Nanobody variants against a YD repeat-containing protein

The target was a YD repeat-containing protein from Thermoactinomycetaceae, modelled with this sequence: MKYEELVEHLDSGREIEFTYKGKGYSITNTQDGFSFCAKEEDSQDYPTYSELLRSIRIDRMTLKDIWESVEIDQIY

The starting nanobody, numbered sequentially along its chain, was: DVQLVESGGGLVQPGGSLRLSCAASGRTFSIYDAGWFRQAPGKEREFIGAIENDGRSTYYALSEKGRFTISRDNSKNTLYLQMNSLRPEDTAVYYCAAWLAGVTLDDDGTYWGQGTLVTVSS

Computed backbone of the complex, before any changes:
């Protein structure tokens, strides 16, 4: 899945679970915006998906930087 | 990929006004931040301003005079630039640009239109 397709899913209100280097992550909708959560960690909340995408780091890289190495587990 | 086509350029007298449009197609425009640039002959491309993908925030370069207004209508997949009080130094090719929401503007992630010429002259 291309990174642009991820952004389109988020813009459409879809929720996404993915795996990167064997660890699971989720992006979910909240009443006030969007939430990013790594498995077994506290969530991080953002008012927009644009701010979420700009702010989140995995291994000090953005989701755009790592996206070619990500496996999509589920899209809701 | 998104395709961008500017329109509305032309010849206008000093003090006049012009509204440029940028039509987007290919992907949903609402996933892109978008903005306007211009390039006068012999000069580097100049950033004019940008608007976030949902239209909530607008940024302008050093244009403190308030002559230019950027807007967008996501239902029509269109970006606008309203230019007022035009001067001869505003003569340039005007480009619209788009980049994915949440991504820093850079050459790799930016889509460009072909440009529309604005000439401000008596």
């Amino acid at each position: 899945m291309k990174y642009e397709e991820l952004v389109e899913h988020l813009d459409s209100g879809r929720e996404i679970e993915f795996t990167y280097k064997g660890k699971g992550y989720s992006i979910t909708n909240t009443q006030d915006g969007f939430s990013f959560c790594a498995k077994e960690e506290d969530s991080q909340d953002y008012p927009t998906y644009s701010e979420l995408l700009r702010s989140i780091r995995i291994d000090r890289m953005t989701l755009k930087d790592i996206w070619e190495s990500v496996e999509i587990d589920q899209i809701y | 990929d998104v395709q961008l086509v500017e329109s509305g350029g032309g010849l206008v007298q000093p003090g006049g006004s012009l509204r440029l449009s940028c039509a987007a197609s290919g992907r949903t425009f609402s996933i892109y931040d978008a903005g306007w640039f211009r390039q006068a002959p012999g000069k580097e491309r100049e950033f004019i301003g940008a608007i976030e993908n949902d239209g909530r925030s607008t940024y302008y370069a050093l244009s403190e005079k308030g002559r230019f207004t950027i807007s967008r209508d996501n239902s029509k997949n269109t970006l606008y630039l309203q230019m007022n009080s035009l001067r001869p130094e505003d003569t340039a090719v005007y480009y619209c640009a788009a980049w994915l929401a949440g991504v820093t503007l850079d050459d790799d992630g930016t889509y460009w239109g072909q440009g529309t010429l604005v000439t401000v002259s008596s």

All structures and outcomes here were predicted by computation, and none was tested in the laboratory.

Round 1 tried N53A+V103Y, and predicted binding was about unchanged. In CDR2, alanine gave up the hydrogen bond from N53 to target Y49. In CDR3, tyrosine kept valine's contact with target K64 and also reached target Y3. Elsewhere, binder D33 and E52 gained salt bridges to target R54, while binder S30 lost its hydrogen bond to target D11. Gains and losses may have cancelled, and the starting design remained the template.

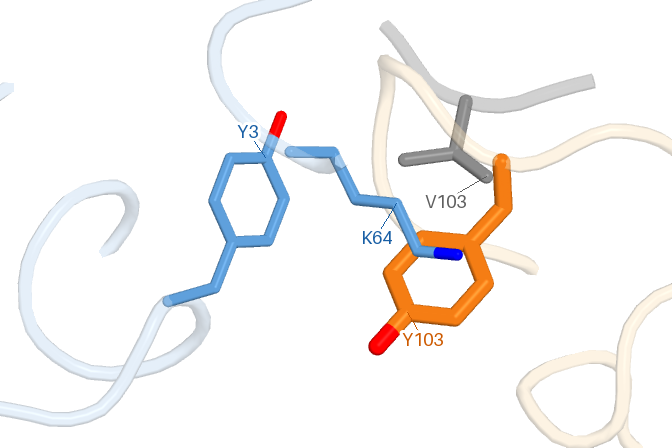
V103Y beside target Y3 and K64, with the old side chain gray, the new one orange and target residues blue. Each close-up shows one of several predicted models, with close polar atoms joined by dashes; the text counts only contacts that most of the models share.

In round 2, Y32K+R56Y was predicted to impair binding. Y32 in CDR1 had hydrogen-bonded to target E4, whereas R56 in CDR2 only grazed target T48. The variant could not be placed reliably, so losing the E4 bond was a plausible but unisolated cause.

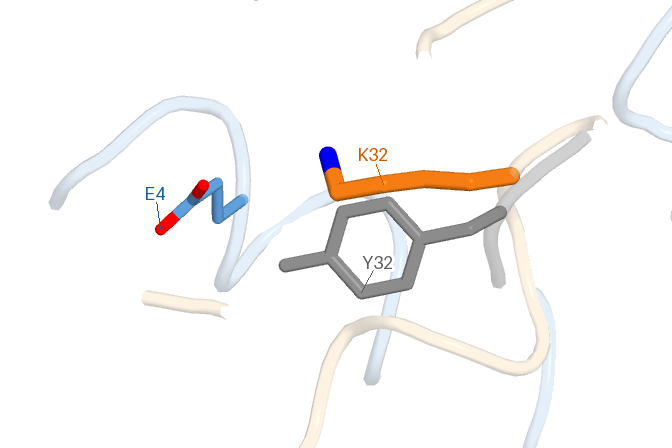
Y32K near target E4, overlaid on the template's pose.

Round 3 made I31R, and predicted binding was much weaker. This CDR1 isoleucine had rested against V7, E8 and D11 on a target helix. No dependable pose emerged for arginine, which suggested that a compact hydrophobic fit mattered more here than a charge complementary to the nearby acids.

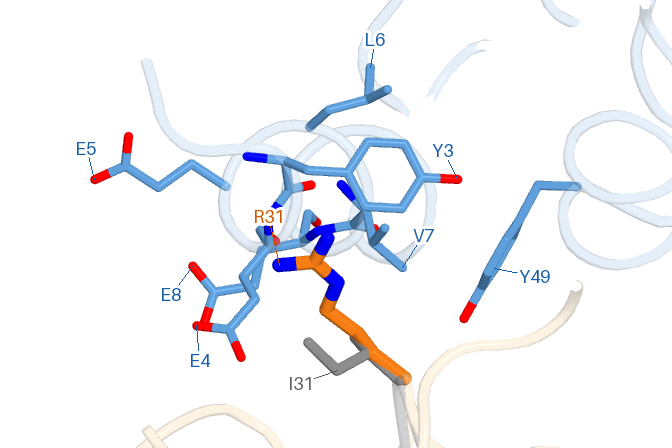
I31R on the template's pose, with target Y3 through E8 and Y49.

L100N, in round 4, was predicted to be harmful. The CDR3 leucine had covered target Y3, E4 and V7 on the same helix. The variant's placement was uncertain, but a polar amide was probably a poor substitute for that nonpolar packing.

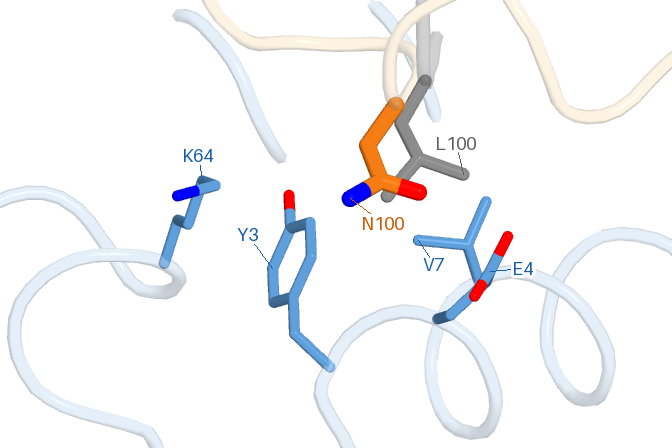
L100N with target Y3, E4, V7 and K64.

Round 5 tested D54E in CDR2, which was predicted to weaken binding. The aspartate had only brushed target T48, and the glutamate variant had no trustworthy pose. The contacts did not explain why lengthening the acid mattered.

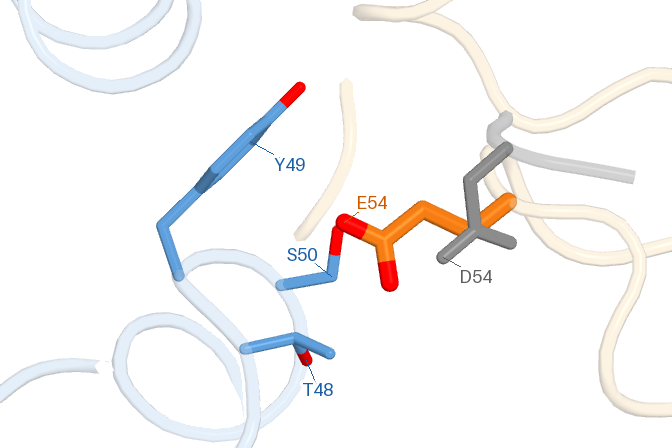
D54E beside target T48, Y49 and S50.

With S30D+G102D in round 6, predicted binding was far weaker. S30 in CDR1 had hydrogen-bonded to target D11 and Y49, and G102 in CDR3 had a backbone hydrogen bond to target S50. The new complex was poorly defined. Repulsion from target D11 or crowding where the glycine had been could each have contributed.

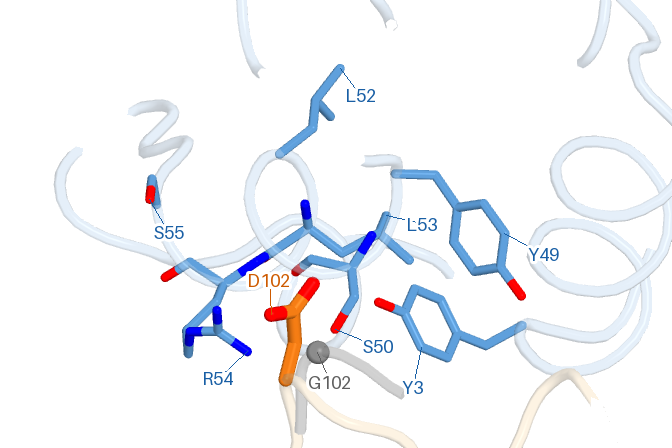
G102D on the template's pose, with target residues including Y3, S50, L53 and R54.

Round 7 introduced A101V, which was predicted to improve binding greatly. The CDR3 alanine had hardly reached target Y49, S50 and L53. Valine nestled against S50, L53 and R54 on that target helix and made a backbone hydrogen bond to target Y3, so its extra methyl groups probably filled unused space. Binder D33 gained a salt bridge to target R54, binder E52 leaned on the same arginine, and binder N53 replaced G102 as a hydrogen-bond partner of target S50. This variant became the template.

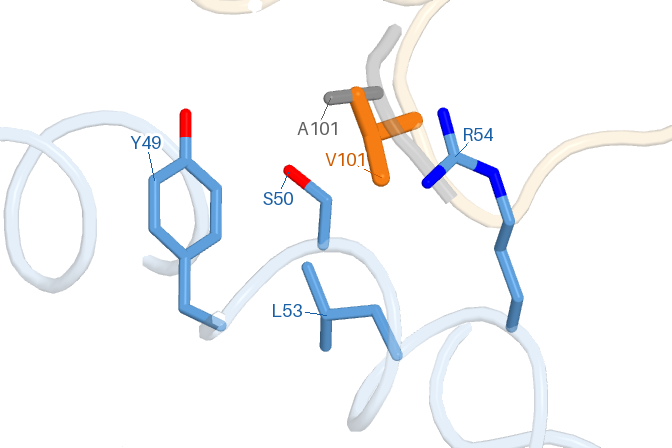
A101V with target Y49, S50, L53 and R54.

In round 8, R27S+T28H in CDR1 was predicted to strengthen binding. Serine traded arginine's salt bridges with target E4 and E8 for a hydrogen bond to E4. Histidine made no lasting contact, where threonine had skimmed target D11. Binder D1 gained a backbone hydrogen bond to target E4, while hydrogen bonds to target Y49 disappeared. The loop may have settled better, though the contacts gave no clear reason. Both replacements were carried forward.

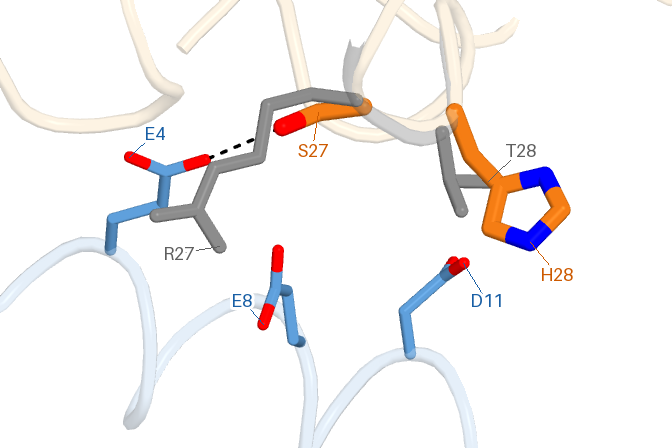
R27S+T28H with target E4, E8 and D11.

Round 9 tried S30I+G102Y, a pair predicted to be very harmful. Isoleucine removed the hydroxyl that had bonded to target D11, and tyrosine added a large ring where glycine lay near target Y3, L53, R54, T62 and K64. Without a reliable pose, this round could not separate their effects.

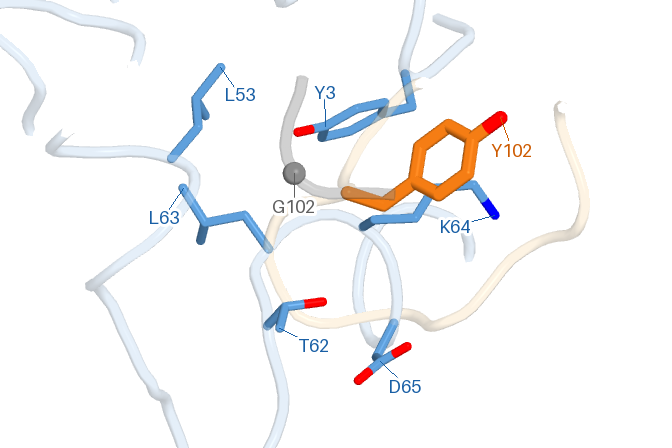
G102Y on the template's pose, with target Y3, L53 and T62 through D65.

I31D+N53D, in round 10, was predicted to impair binding severely. Binder I31 had lain against target V7 and D11, and binder N53 had hydrogen-bonded to target S50 and R54. The variant found no convincing placement. An aspartate facing the acidic helix was a likely liability, although the second replacement could also have mattered.

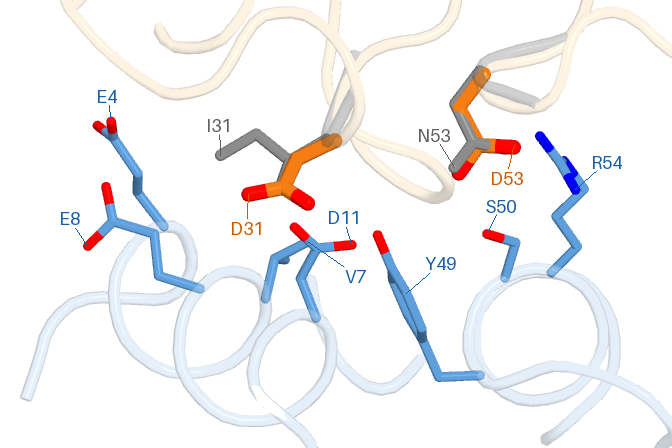
I31D+N53D on the template's pose, with target residues including V7, D11, S50 and R54.

Round 11 took G102Y alone, and predicted binding was much weaker. The glycine's light contacts around target Y3, L53 and R54 gave way to an uncertain pose. This replacement was thus enough to account for round 9, probably because the loop needed glycine's small size or backbone freedom.

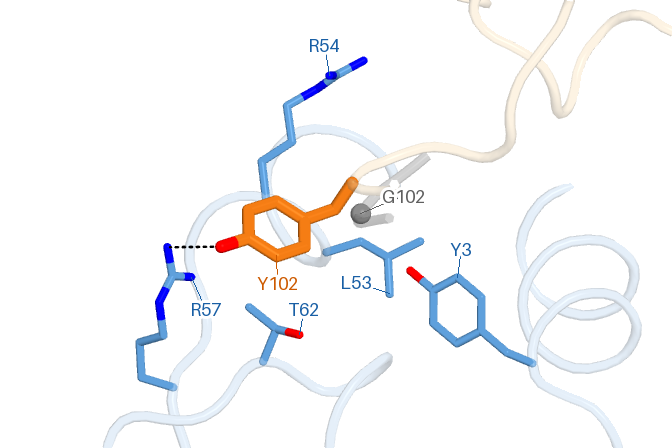
G102Y with target Y3, L53, R54, R57 and T62.

In round 12, S30A was predicted to be harmless, with no real gain. Alanine lost the hydrogen bond to target D11 and made only glancing contact with target Y49, which implied that serine's bond had contributed little. The template kept S30.

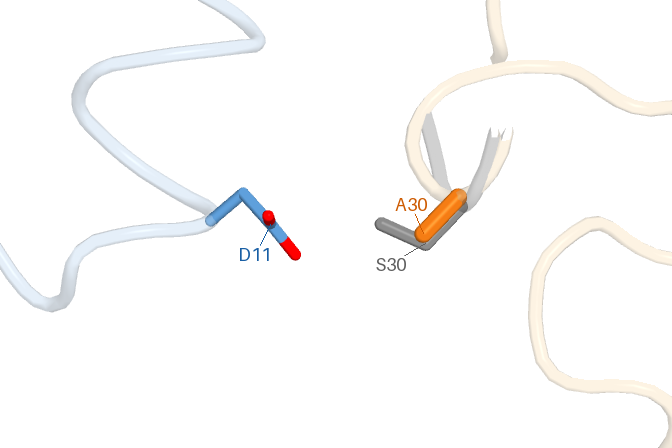
S30A beside target D11.

Round 13 combined S30R+V103Y and was predicted to improve binding. Arginine lay along target D11 and replaced serine's hydrogen bond with a salt bridge, a good match for this acidic helix. Tyrosine met target Y3 and K64, as valine had in this template, but offered a broader surface. Binder E52 also gained a salt bridge to target R54. Neither replacement was tested alone, and both entered the template.

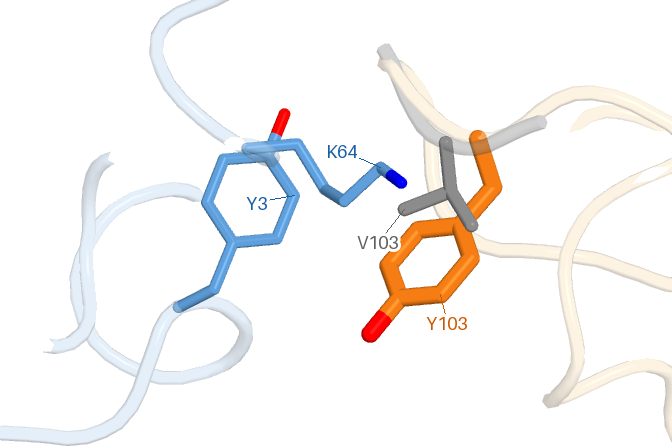
V103Y with target Y3 and K64.

Y103K+D107P, in round 14, was predicted to weaken binding sharply. Lysine lost the ring's packing against target Y3 and K64 and scarcely reached the latter, a like charge. Proline removed the CDR3 salt bridge from D107 to target K64, and binder V101 lost contact with target L53. Removing an acid from beside target D65 apparently did not compensate.

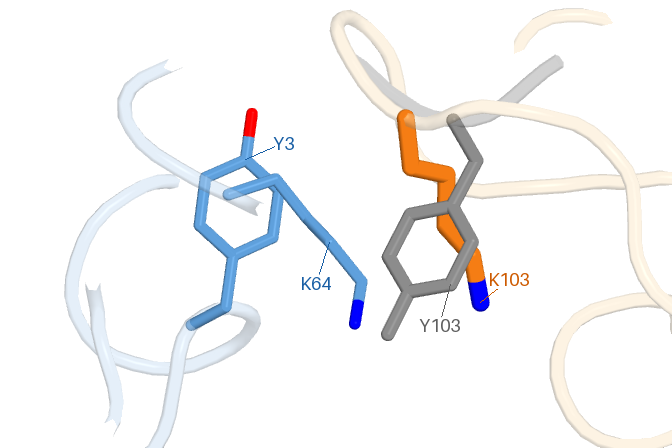
Y103K beside target Y3 and K64.

Round 15 made E52D+V101A, and predicted binding was weaker. The shorter CDR2 acid kept its salt bridge to target R54, and alanine kept contacts with target Y3, S50 and L53. Neither still packed against target R54, however, and binder N53 lost its hydrogen bond to it. A looser hold on that arginine was a likely cause, consistent with round 7.

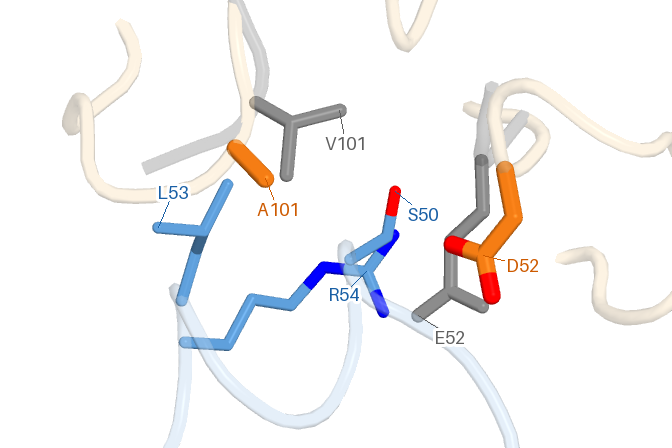
E52D+V101A with target S50, L53 and R54.

In round 16, R30Y+N53S was predicted to be very harmful. Tyrosine surrendered the salt bridge to target D11, and serine lost asparagine's hydrogen bonds to target S50 and R54, remaining just within reach of target Y49. New contacts between binder H28 and target E8 seemed insufficient to offset losses in both loops.

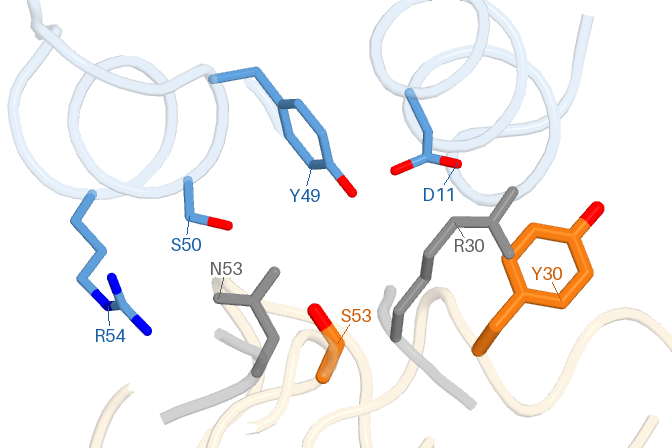
R30Y+N53S with target D11, Y49, S50 and R54.

Round 17 tested S27R+N53W, which was predicted to impair binding greatly. Arginine regained a salt bridge to target E8, but the hydrogen bonds from binder S27 and D1 to target E4 vanished. Tryptophan spread over target T48, Y49 and S50, keeping a hydrogen bond to S50 but not to R54, and binder E52 stopped packing against that arginine. The added surface was apparently worth less than the contacts it displaced.

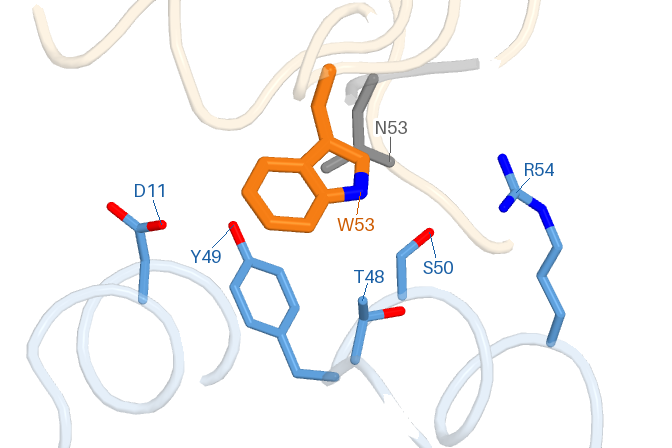
N53W with target D11, T48, Y49, S50 and R54.

With N53G+Y103K in round 18, predicted binding was far weaker. The pair removed both the amide that had bonded to target S50 and R54 and the ring that had covered target Y3 and K64. No reliable pose was obtained, and either loss could have dominated.

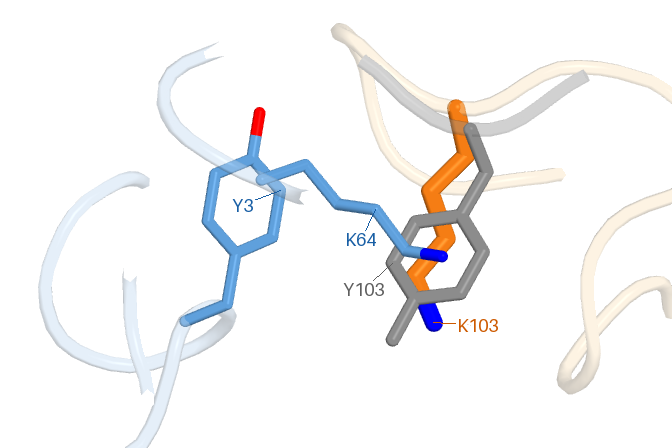
Y103K near target Y3 and K64.

The best design was the template from round 13, R27S+T28H+S30R+A101V+V103Y, with a confidently modelled interface and far stronger predicted binding than the start. Its sequence was: DVQLVESGGGLVQPGGSLRLSCAASGSHFRIYDAGWFRQAPGKEREFIGAIENDGRSTYYALSEKGRFTISRDNSKNTLYLQMNSLRPEDTAVYYCAAWLVGYTLDDDGTYWGQGTLVTVSS

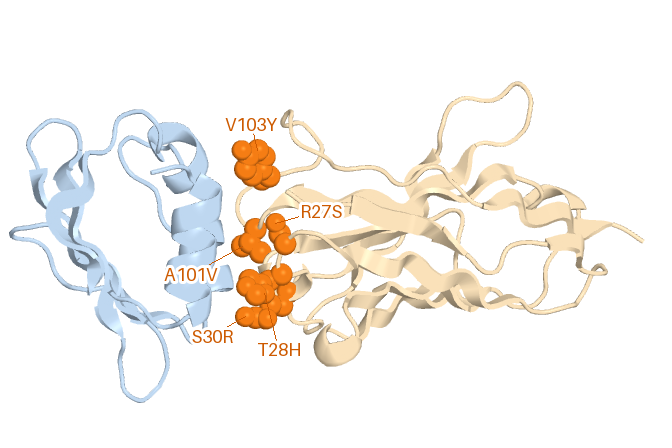
The final complex, with the target pale blue, the binder pale orange and side chains that differ from the start as orange spheres.

The predictions favored hydrophobic packing on the target's helices, bordered by matched polar contacts. On the acidic helix, binder I31 and L100 supplied the packing, binder S27 and Y32 hydrogen-bonded to target E4, and binder R30 paired with target D11. Against target S50, L53 and R54, valine at binder position 101 gave the clearest single gain, with binder D33, E52 and N53 surrounding the arginine with acids and an amide. Near target K64, the favored design had an aromatic ring at binder position 103 and an acid at 107, though the evidence for these, as for most of the polar contacts, came from paired replacements.

The predictions argued against charge at binder position 31, a polar residue at 100, bulk in place of G102 and a longer acid at 54. Less certainly, they disfavored lysine at binder position 103 and replacing N53 once it bonded to both S50 and R54 of the target.